Designing a nanobody against ribosomal protein uL22c

The target was the large ribosomal subunit protein uL22c from Nitzschia.

Target sequence: MMTQQYYKAIIKYVKMSPLKIRRVINQIRGCSYENALMIIRFLPYRATKPIWKLINSAVANAVYQKKLDKKKLFITQIFVNEGPKLKKLRFRAKGKTNKVLKPTSHITIALKEQI

Starting nanobody, numbered sequentially along the chain: QVQLVESGGGLVQAGGSLRLSCVVSGSIPSNYIMGWYRQAPGKQRELVAAISNGGRTYYVDSVKGRFTISKDNAKKTVYLQMNSLKPEDTADYFCNLYELGGRPYQVWGQGTQVTVSS

Folding the sequences together gives this model.
């Protein structure tokens, strides 16, 4: 039985709704890291950018901190939770402003080596 | 059900060319990526090239300018034209289809061997 090593990372306060994040992460859950990056290149969604950054950062740290083999890494878990809503002011006529709530998300990824 | 059958592999001298074919049967999803991967003995399977249903392409650096991925929708076939072949290109070549926009689903072919002699 081989000892399995595991690396988790989270990116918090992504300024995007969980729904927009889920449309991307649902396509890459369970994929090798390399296939996940390839798939993301073909997706036209704005959410691809923060997810691309998260994956590359998580892989780099997994290699550096845990000595994992980059070529064997796959995404065992990836999910999004709702973060706090951020207020943003929208200016209207005659000096009035409206409060607009903008969603944020927290994205968690877990990487393992494939045996 | 989708099935993939590769053909066109063989033995070729360095500098030569081969064209691989991947015939798709069954129900093809409307939104997909098809790709060619290769696996040399003792190595991990690696991506070579990919093409989407809309015709956008991607190539890894080691094959850019030498390999071309294309498709023929009428024949349900994806091609990999391999030019200027090198001994390092020797591998089993596999076709893959990955469905986009739903639950993750992918299909692999059985592979076709390419051997490049010096």
């Amino acid at each position: 039985m081989m000892t399995q090593q595991y690396y988790k990372a989270i990116i918090k306060y992504v300024k995007m709704s969980p729904l927009k994040i889920r449309r991307v992460i649902n396509q890459i859950r369970g994929c090798s890291y390399e296939n996940a990056l390839m798939i993301i290149r073909f997706l036209p969604y704005r959410a691809t950018k923060p997810i691309w950054k998260l994956i590359n950062s998580a892989v780099a740290n997994a290699v550096y901190q845990k000595k994992l083999d980059k070529k064997k890494l796959f995404i065992t878990q990836i999910f999004v939770n709702e973060g706090p809503k951020l207020k943003k002011l929208r200016f209207r006529a005659k000096g009035k402003t409206n409060k607009v709530l903008k969603p944020t998300s927290h994205i968690t990824i877990a990487l393992k080596e494939q045996i | 059900q989708v099935q993939l059958v590769e053909s066109g592999g063989g033995l070729v001298q360095a500098g030569g060319s081969l064209r691989l074919s991947c015939v798709v049967s069954g129900s093809i999803p409307s939104n997909y990526i098809m790709g060619w991967y290769r696996q040399a003995p003792g190595k991990q399977r690696e991506l070579v090239a990919a093409i989407s249903n809309g015709g956008r392409t991607y190539y890894v650096d080691s094959v850019k300018g030498r390999f071309t991925i294309s498709k023929d929708n009428a024949k349900k076939t994806v091609y990999l034209q391999m030019n200027s072949l090198k001994p390092e290109d020797t591998a089993d070549y596999f076709c893959n289809l990955y469905e986009l926009g739903g639950r993750p689903y992918q299909v692999w072919g059985q592979g076709t061997q390419v051997t490049v002699s010096s």

Every structure and binding outcome here was computed, and none was measured.

The first candidate combined Tyr58Arg in the binder's CDR2 with Tyr98Leu and Gly101Ser in CDR3. Under these substitutions, predicted affinity went down. Originally, Tyr58 lay against target Arg41 and Phe42, Tyr98 touched target Ile39, and both Tyr98 and Gly101 hydrogen-bonded to target Gln27. The variant had no reliable pose. Putting an arginine beside Arg41 may have been unfavorable, but the cause could not be isolated.

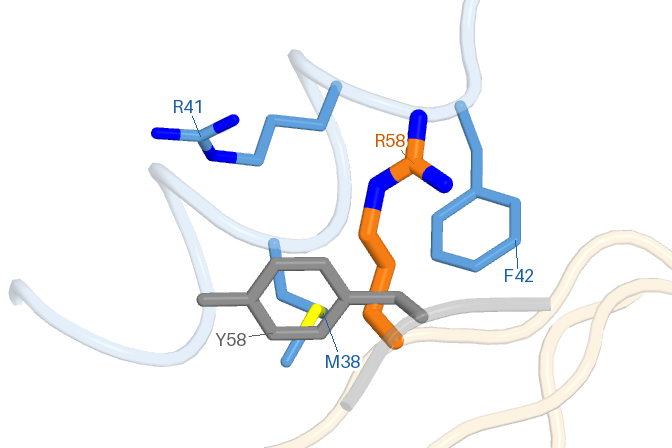
Tyr58Arg near target Met38, Arg41 and Phe42, with the old side chain gray, the new one orange and target residues blue. Throughout, dashed lines are the polar contacts of just the one model drawn; some don't hold up in repeat predictions, and the text doesn't count them.

The next candidate carried Ala50Asn in CDR2, plus Tyr98Asp and Gly102Ala. It greatly reduced predicted binding relative to the starting design and could not be placed with confidence. Ala50 had rested on target Met38, and Gly102's backbone had bonded to target Gln27. Polar replacements facing the greasy Met38 and Ile39 were plausible liabilities.

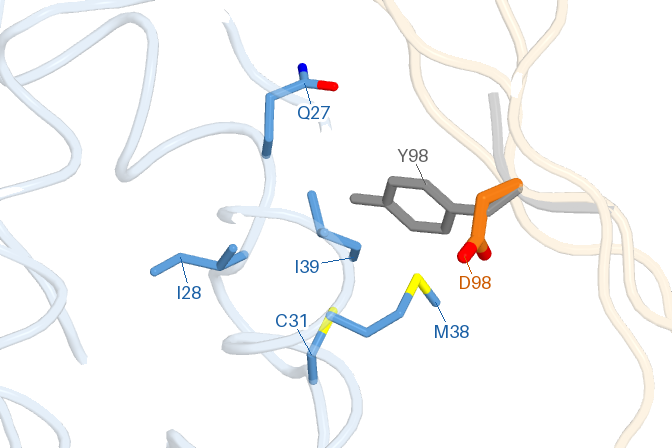
Tyr98Asp laid onto the earlier pose, near target Gln27, Met38 and Ile39.

Tyr98Arg with Gly101Leu probably left the binder holding the target much more tightly, by prediction. Arg98 kept the tyrosine's contact with target Ile39 but lost its hydrogen bond. Leu101 traded the glycine's bond to Gln27 for packing against target Pro44 and Tyr45, a suitable surface for a hydrophobic side chain. Elsewhere, binder Tyr58 gained a hydrogen bond to target Glu34 and Val60 settled against that residue, although binder Arg56 now sat near the like charge of target Arg41. The pair became the current lead, with the credit undivided.

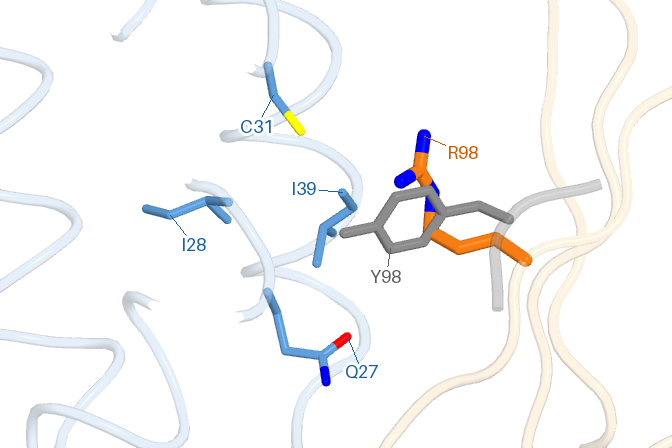
Tyr98Arg near target Gln27, Ile28, Cys31 and Ile39.

For Arg98Ser alone, the predicted change in binding was a large decrease. No dependable pose remained. Arginine, like tyrosine before it, had reached target Ile39, and serine was presumably too short to cover that hydrophobic side chain.

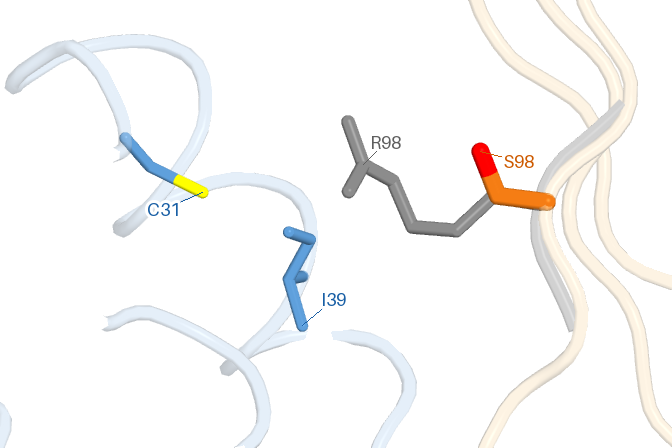
Arg98Ser laid onto the earlier pose, near target Cys31 and Ile39.

Under Ser52Tyr and Tyr58Lys in CDR2, together with Leu101Met, computed affinity fell sharply. In the current lead, Ser52 touched target Phe42, Leu101 touched Pro44 and Tyr45, and Tyr58 spanned Met38, Arg41 and Phe42 while bonding to Glu34. The variant's pose was uncertain, so crowding at 52 and loss of the ring at 58 were only possible explanations.

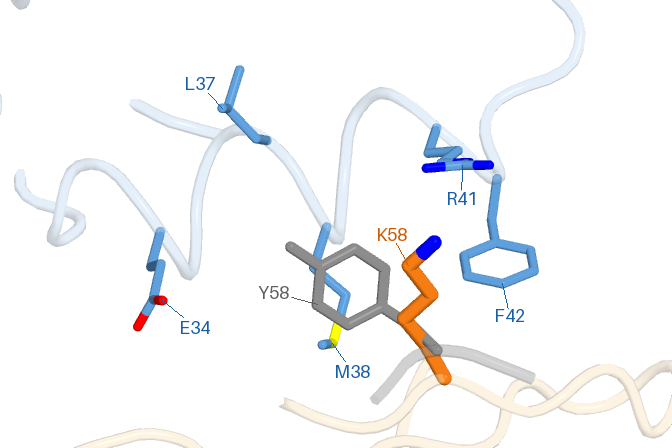
Tyr58Lys near target Glu34, Met38, Arg41 and Phe42.

A candidate pairing Thr57Arg in CDR2 with Leu101Arg did essentially nothing to modelled binding. Position 57 only grazed target Phe42 with either side chain. Arg101 gave up the leucine's packing and merely brushed target Tyr45. Meanwhile, binder Arg98 bonded to the backbone of target Gln27, Leu100 met target Leu43, and Pro104 met target Asn26, which may have compensated. The current lead stayed.

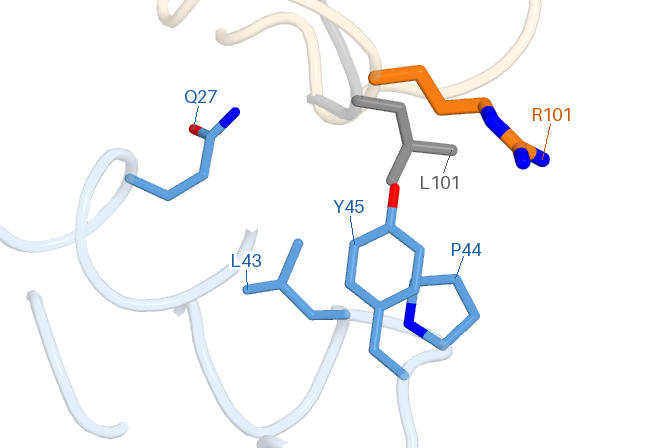
Leu101Arg near target Gln27, Leu43, Pro44 and Tyr45.

Leu100Asp, in CDR3, was predicted to leave the binder gripping far less tightly. The leucine had packed against target Phe42, and the variant had no trustworthy pose. Burying a carboxylate is costly, so this spot most likely needed a nonpolar side chain.

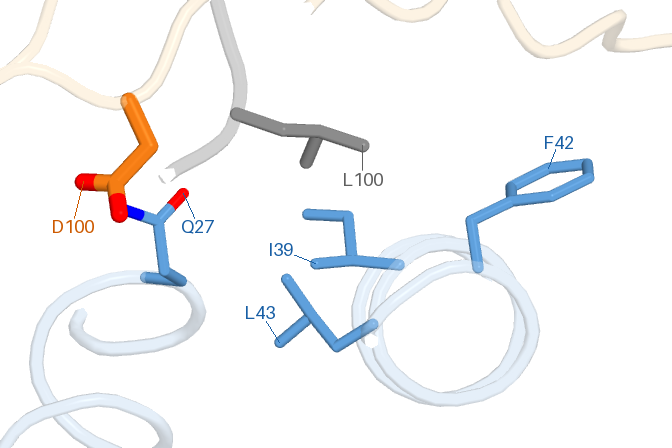
Leu100Asp laid onto the earlier pose, near target Ile39, Phe42 and Leu43.

The computed effect of Arg56Tyr, in CDR2, was a decrease in binding. Arg56 had lain along target Phe42 and hydrogen-bonded to the backbone of target Arg41. Tyrosine removed the charge repulsion with Arg41, but it lost that bond and hardly reached Phe42. Binder Tyr58 also lost its bond to target Glu34. Arginine's flexible reach apparently outweighed the cost of its charge.

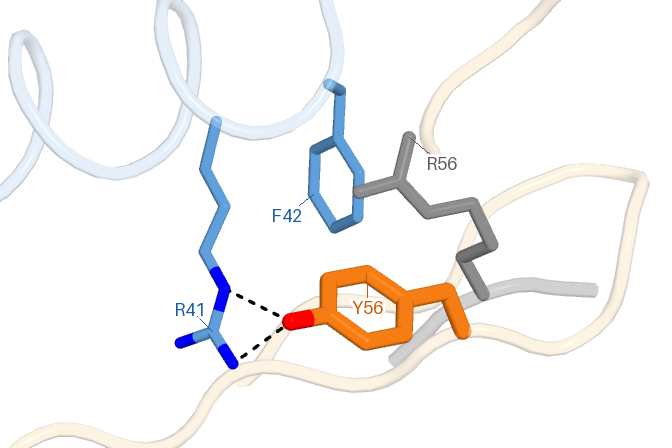
Arg56Tyr beside target Arg41 and Phe42.

Under Tyr58Phe and Leu101Val, predicted affinity held steady. Phe58 could not hydrogen-bond to target Glu34, but kept the ring's packing and added target Leu37. The smaller Val101 retained target Pro44 and let go of Tyr45. The backbones of binder Thr57 and Leu100 formed bonds to target Arg41 and Gln27, respectively, and Leu100 reached target Leu43. Neither substitution was kept.

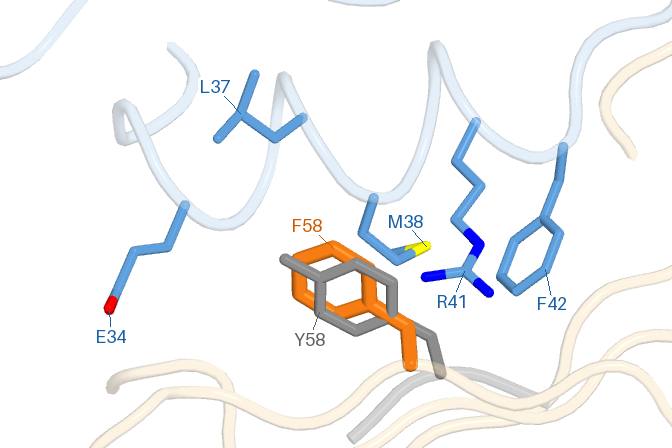
Tyr58Phe, from the paired substitution, near target Glu34, Leu37, Met38, Arg41 and Phe42.

Tyr58Phe on its own made essentially no difference to modelled binding, and was not kept either. Again the bond to target Glu34 vanished while the ring lay against Leu37, Met38, Arg41 and Phe42. This suggested that the hydroxyl was dispensable as long as the aromatic packing remained.

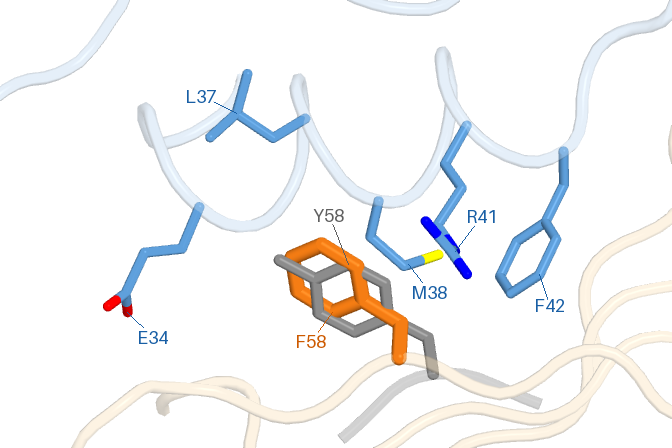
Tyr58Phe alone, near target Glu34, Leu37, Met38, Arg41 and Phe42.

Ser52Asp probably left the binder attached more tightly, according to the model. Aspartate touched target Phe42 just as serine had, and the visible difference lay nearby. Binder Arg56 moved its hydrogen bond from the backbone of target Arg41 to that of Phe42, and no longer sat close to Arg41's charge. The new acid may have helped position Arg56. This candidate became the current lead.

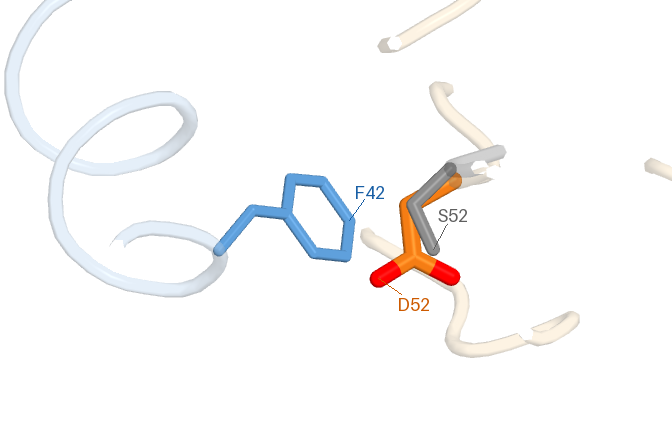
Ser52Asp beside target Phe42.

For Gly54Arg, in CDR2, the predicted change in binding was negligible. Neither residue made lasting contact with the target, so the added charge had no evident partner. The current lead was unchanged.

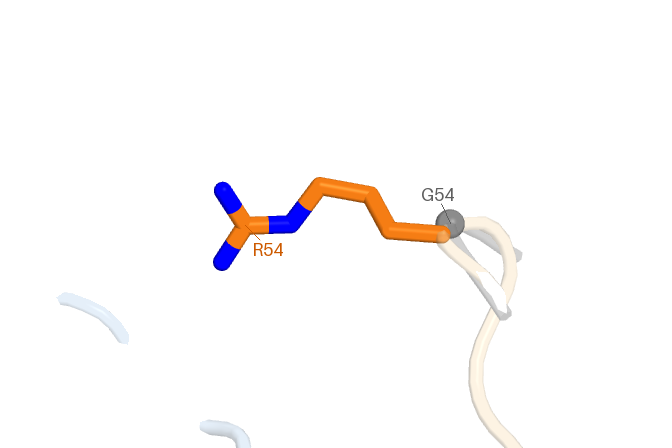
Gly54Arg, with no target residue close enough to be drawn.

Under Arg56Pro and Gly102Trp, computed affinity dropped steeply. The binder adopted a different pose. Proline, which cannot donate a hydrogen bond, lost the link to target Phe42's backbone and only skimmed Met38 and Phe42. Gly102 had been grazing target Gln27, whereas Trp102 landed on target Thr48, Lys49 and Trp52, bonding to Thr48. Those new contacts apparently did not make up for the disrupted arrangement.

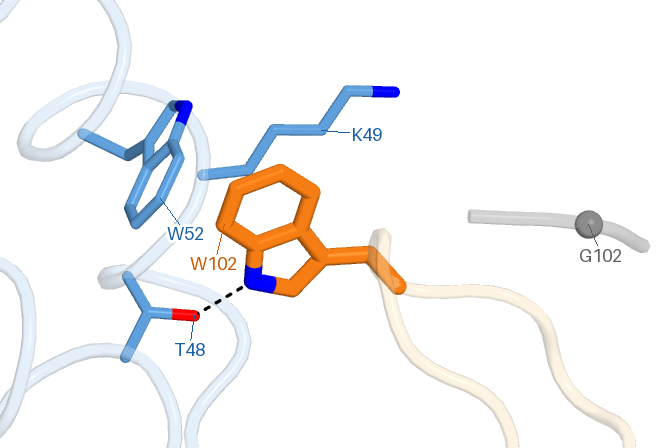
Gly102Trp near target Thr48, Lys49 and Trp52, with the old binder laid onto the new pose.

Combining Asn31Arg in CDR1 with Gly102Trp left predicted binding about where it was. Asn31 had no stable contact, while Arg31 hydrogen-bonded to target Tyr45. Trp102 only brushed target Arg23, Asn26 and Gln27. Binder Leu101 left target Pro44 and Tyr45 for a backbone bond to Gln27, which binder Pro104 also touched. The gains and losses seemed to cancel, and the pair was set aside.

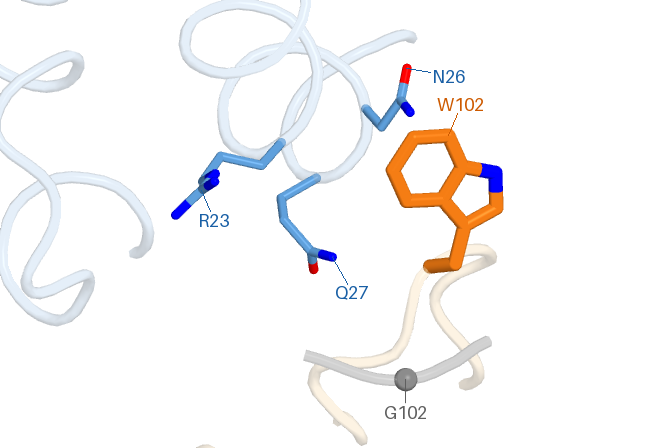
Gly102Trp near target Arg23, Asn26 and Gln27, with the old binder laid onto the new pose.

Gly54Arg, Gly102Trp and the neighboring Arg103Thr were together predicted to make the binder hold more tightly. Trp102 now packed against target Leu19, Arg22 and Arg23, where a broad ring could cover both the leucine and the arginines' hydrocarbon stems. Binder Leu101 again exchanged its packing for a backbone bond to target Gln27, Arg98 bonded to Gln27's backbone, and Pro104 lay against that residue. Positions 54 and 103 had no steady target contact before or after. Removing Arg103's charge may have let the loop approach this basic helix, but no variant tested that alone. All three substitutions entered the current lead.

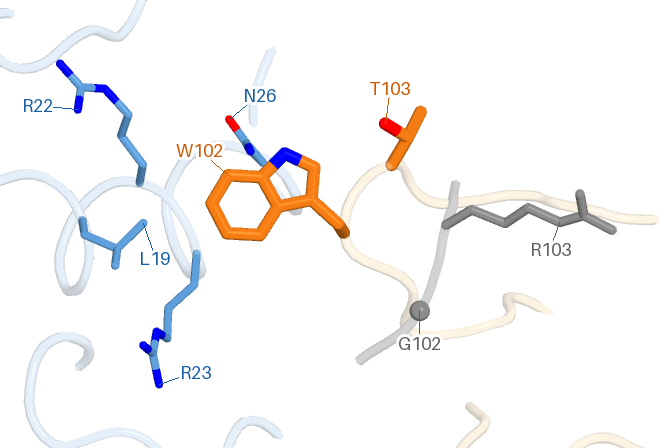
Gly102Trp and Arg103Thr near target Leu19, Arg22, Arg23 and Asn26, with the old binder laid onto the new pose.

The modelled effect of Asn31Arg alone on binding was close to none. Arginine again reached target Tyr45 with a hydrogen bond that asparagine lacked, while binder framework residue Gln44 lost its bond to the backbone of target Gln114. The extra reach brought no net benefit and was not kept.

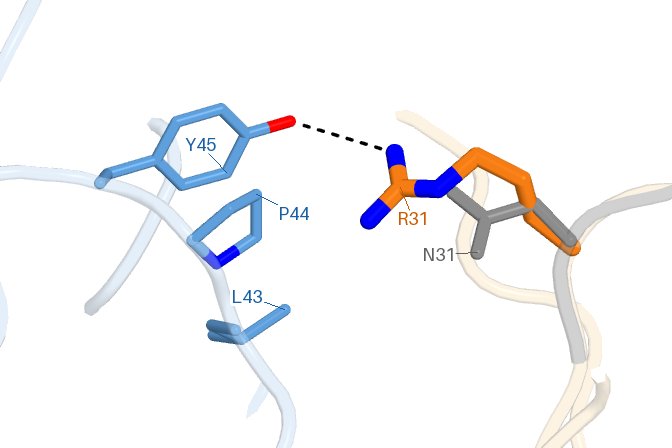
Asn31Arg near target Leu43, Pro44 and Tyr45.

Under Asn31Arg, Arg56Pro and the CDR3 substitution Glu99Arg, predicted affinity went down. Arg31 and Arg99, at positions previously without steady contacts, only grazed target Phe42 and Gln27, respectively. Pro56 still lay against Phe42 but lacked the bond to its backbone. Binder Ile33 also came away from target Ile39, and Trp102 from target Arg22 and Arg23. Both candidates containing Pro56 fared worse, though it was never tested alone.

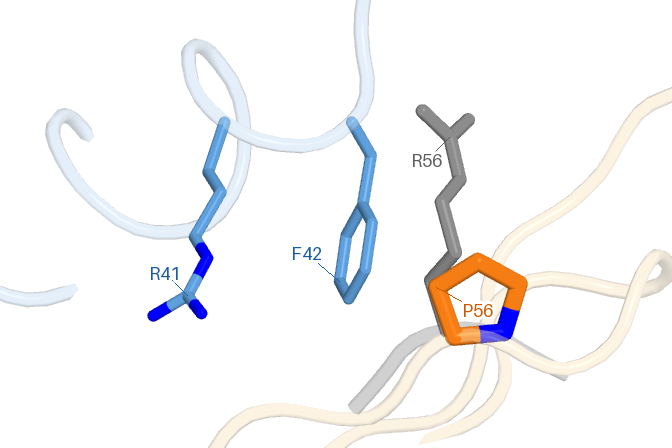
Arg56Pro beside target Arg41 and Phe42.

The best design overall carried Ser52Asp, Gly54Arg, Tyr98Arg, Gly101Leu, Gly102Trp and Arg103Thr. It had a confidently modelled interface and was predicted to bind far better than the starting nanobody.

Final sequence: QVQLVESGGGLVQAGGSLRLSCVVSGSIPSNYIMGWYRQAPGKQRELVAAIDNRGRTYYVDSVKGRFTISKDNAKKTVYLQMNSLKPEDTADYFCNLRELLWTPYQVWGQGTQVTVSS

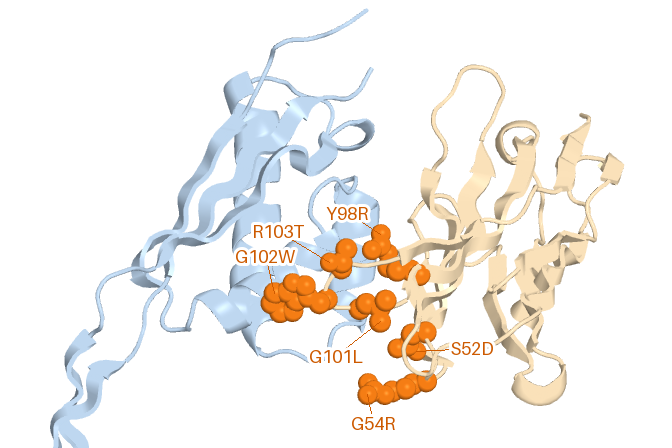
The final complex, with the target pale blue, the binder pale orange and side chains that differ from the start as orange spheres.

The predictions favored a binder that covered the target's hydrophobic patch of Met38, Ile39 and Phe42. Binder Ile33, Leu47 and Ala50 supplied nonpolar contacts there, though none was varied alone. Position 58 accepted either tyrosine or phenylalanine, and position 98 did well with a long side chain reaching Ile39. In CDR2, the favored pairing was aspartate at 52 with arginine at 56, bonded to the backbone of target Phe42. Framework Tyr37 and Gln44 added hydrogen bonds to target Asn35 and Gln114.

In CDR3, the predictions favored hydrogen bonds to target Gln27 and a tryptophan at 102 packed against target Leu19, Arg22 and Arg23, an arrangement seen only alongside Arg54 and Thr103. Position 101 appeared tolerant, and arginine at 31 or 54 offered nothing by itself. The clearest things to avoid were serine at 98, aspartate at 100 and tyrosine at 56. Proline at 56 and positive charges at 58 also looked unfavorable, though they were seen only in combination with other substitutions.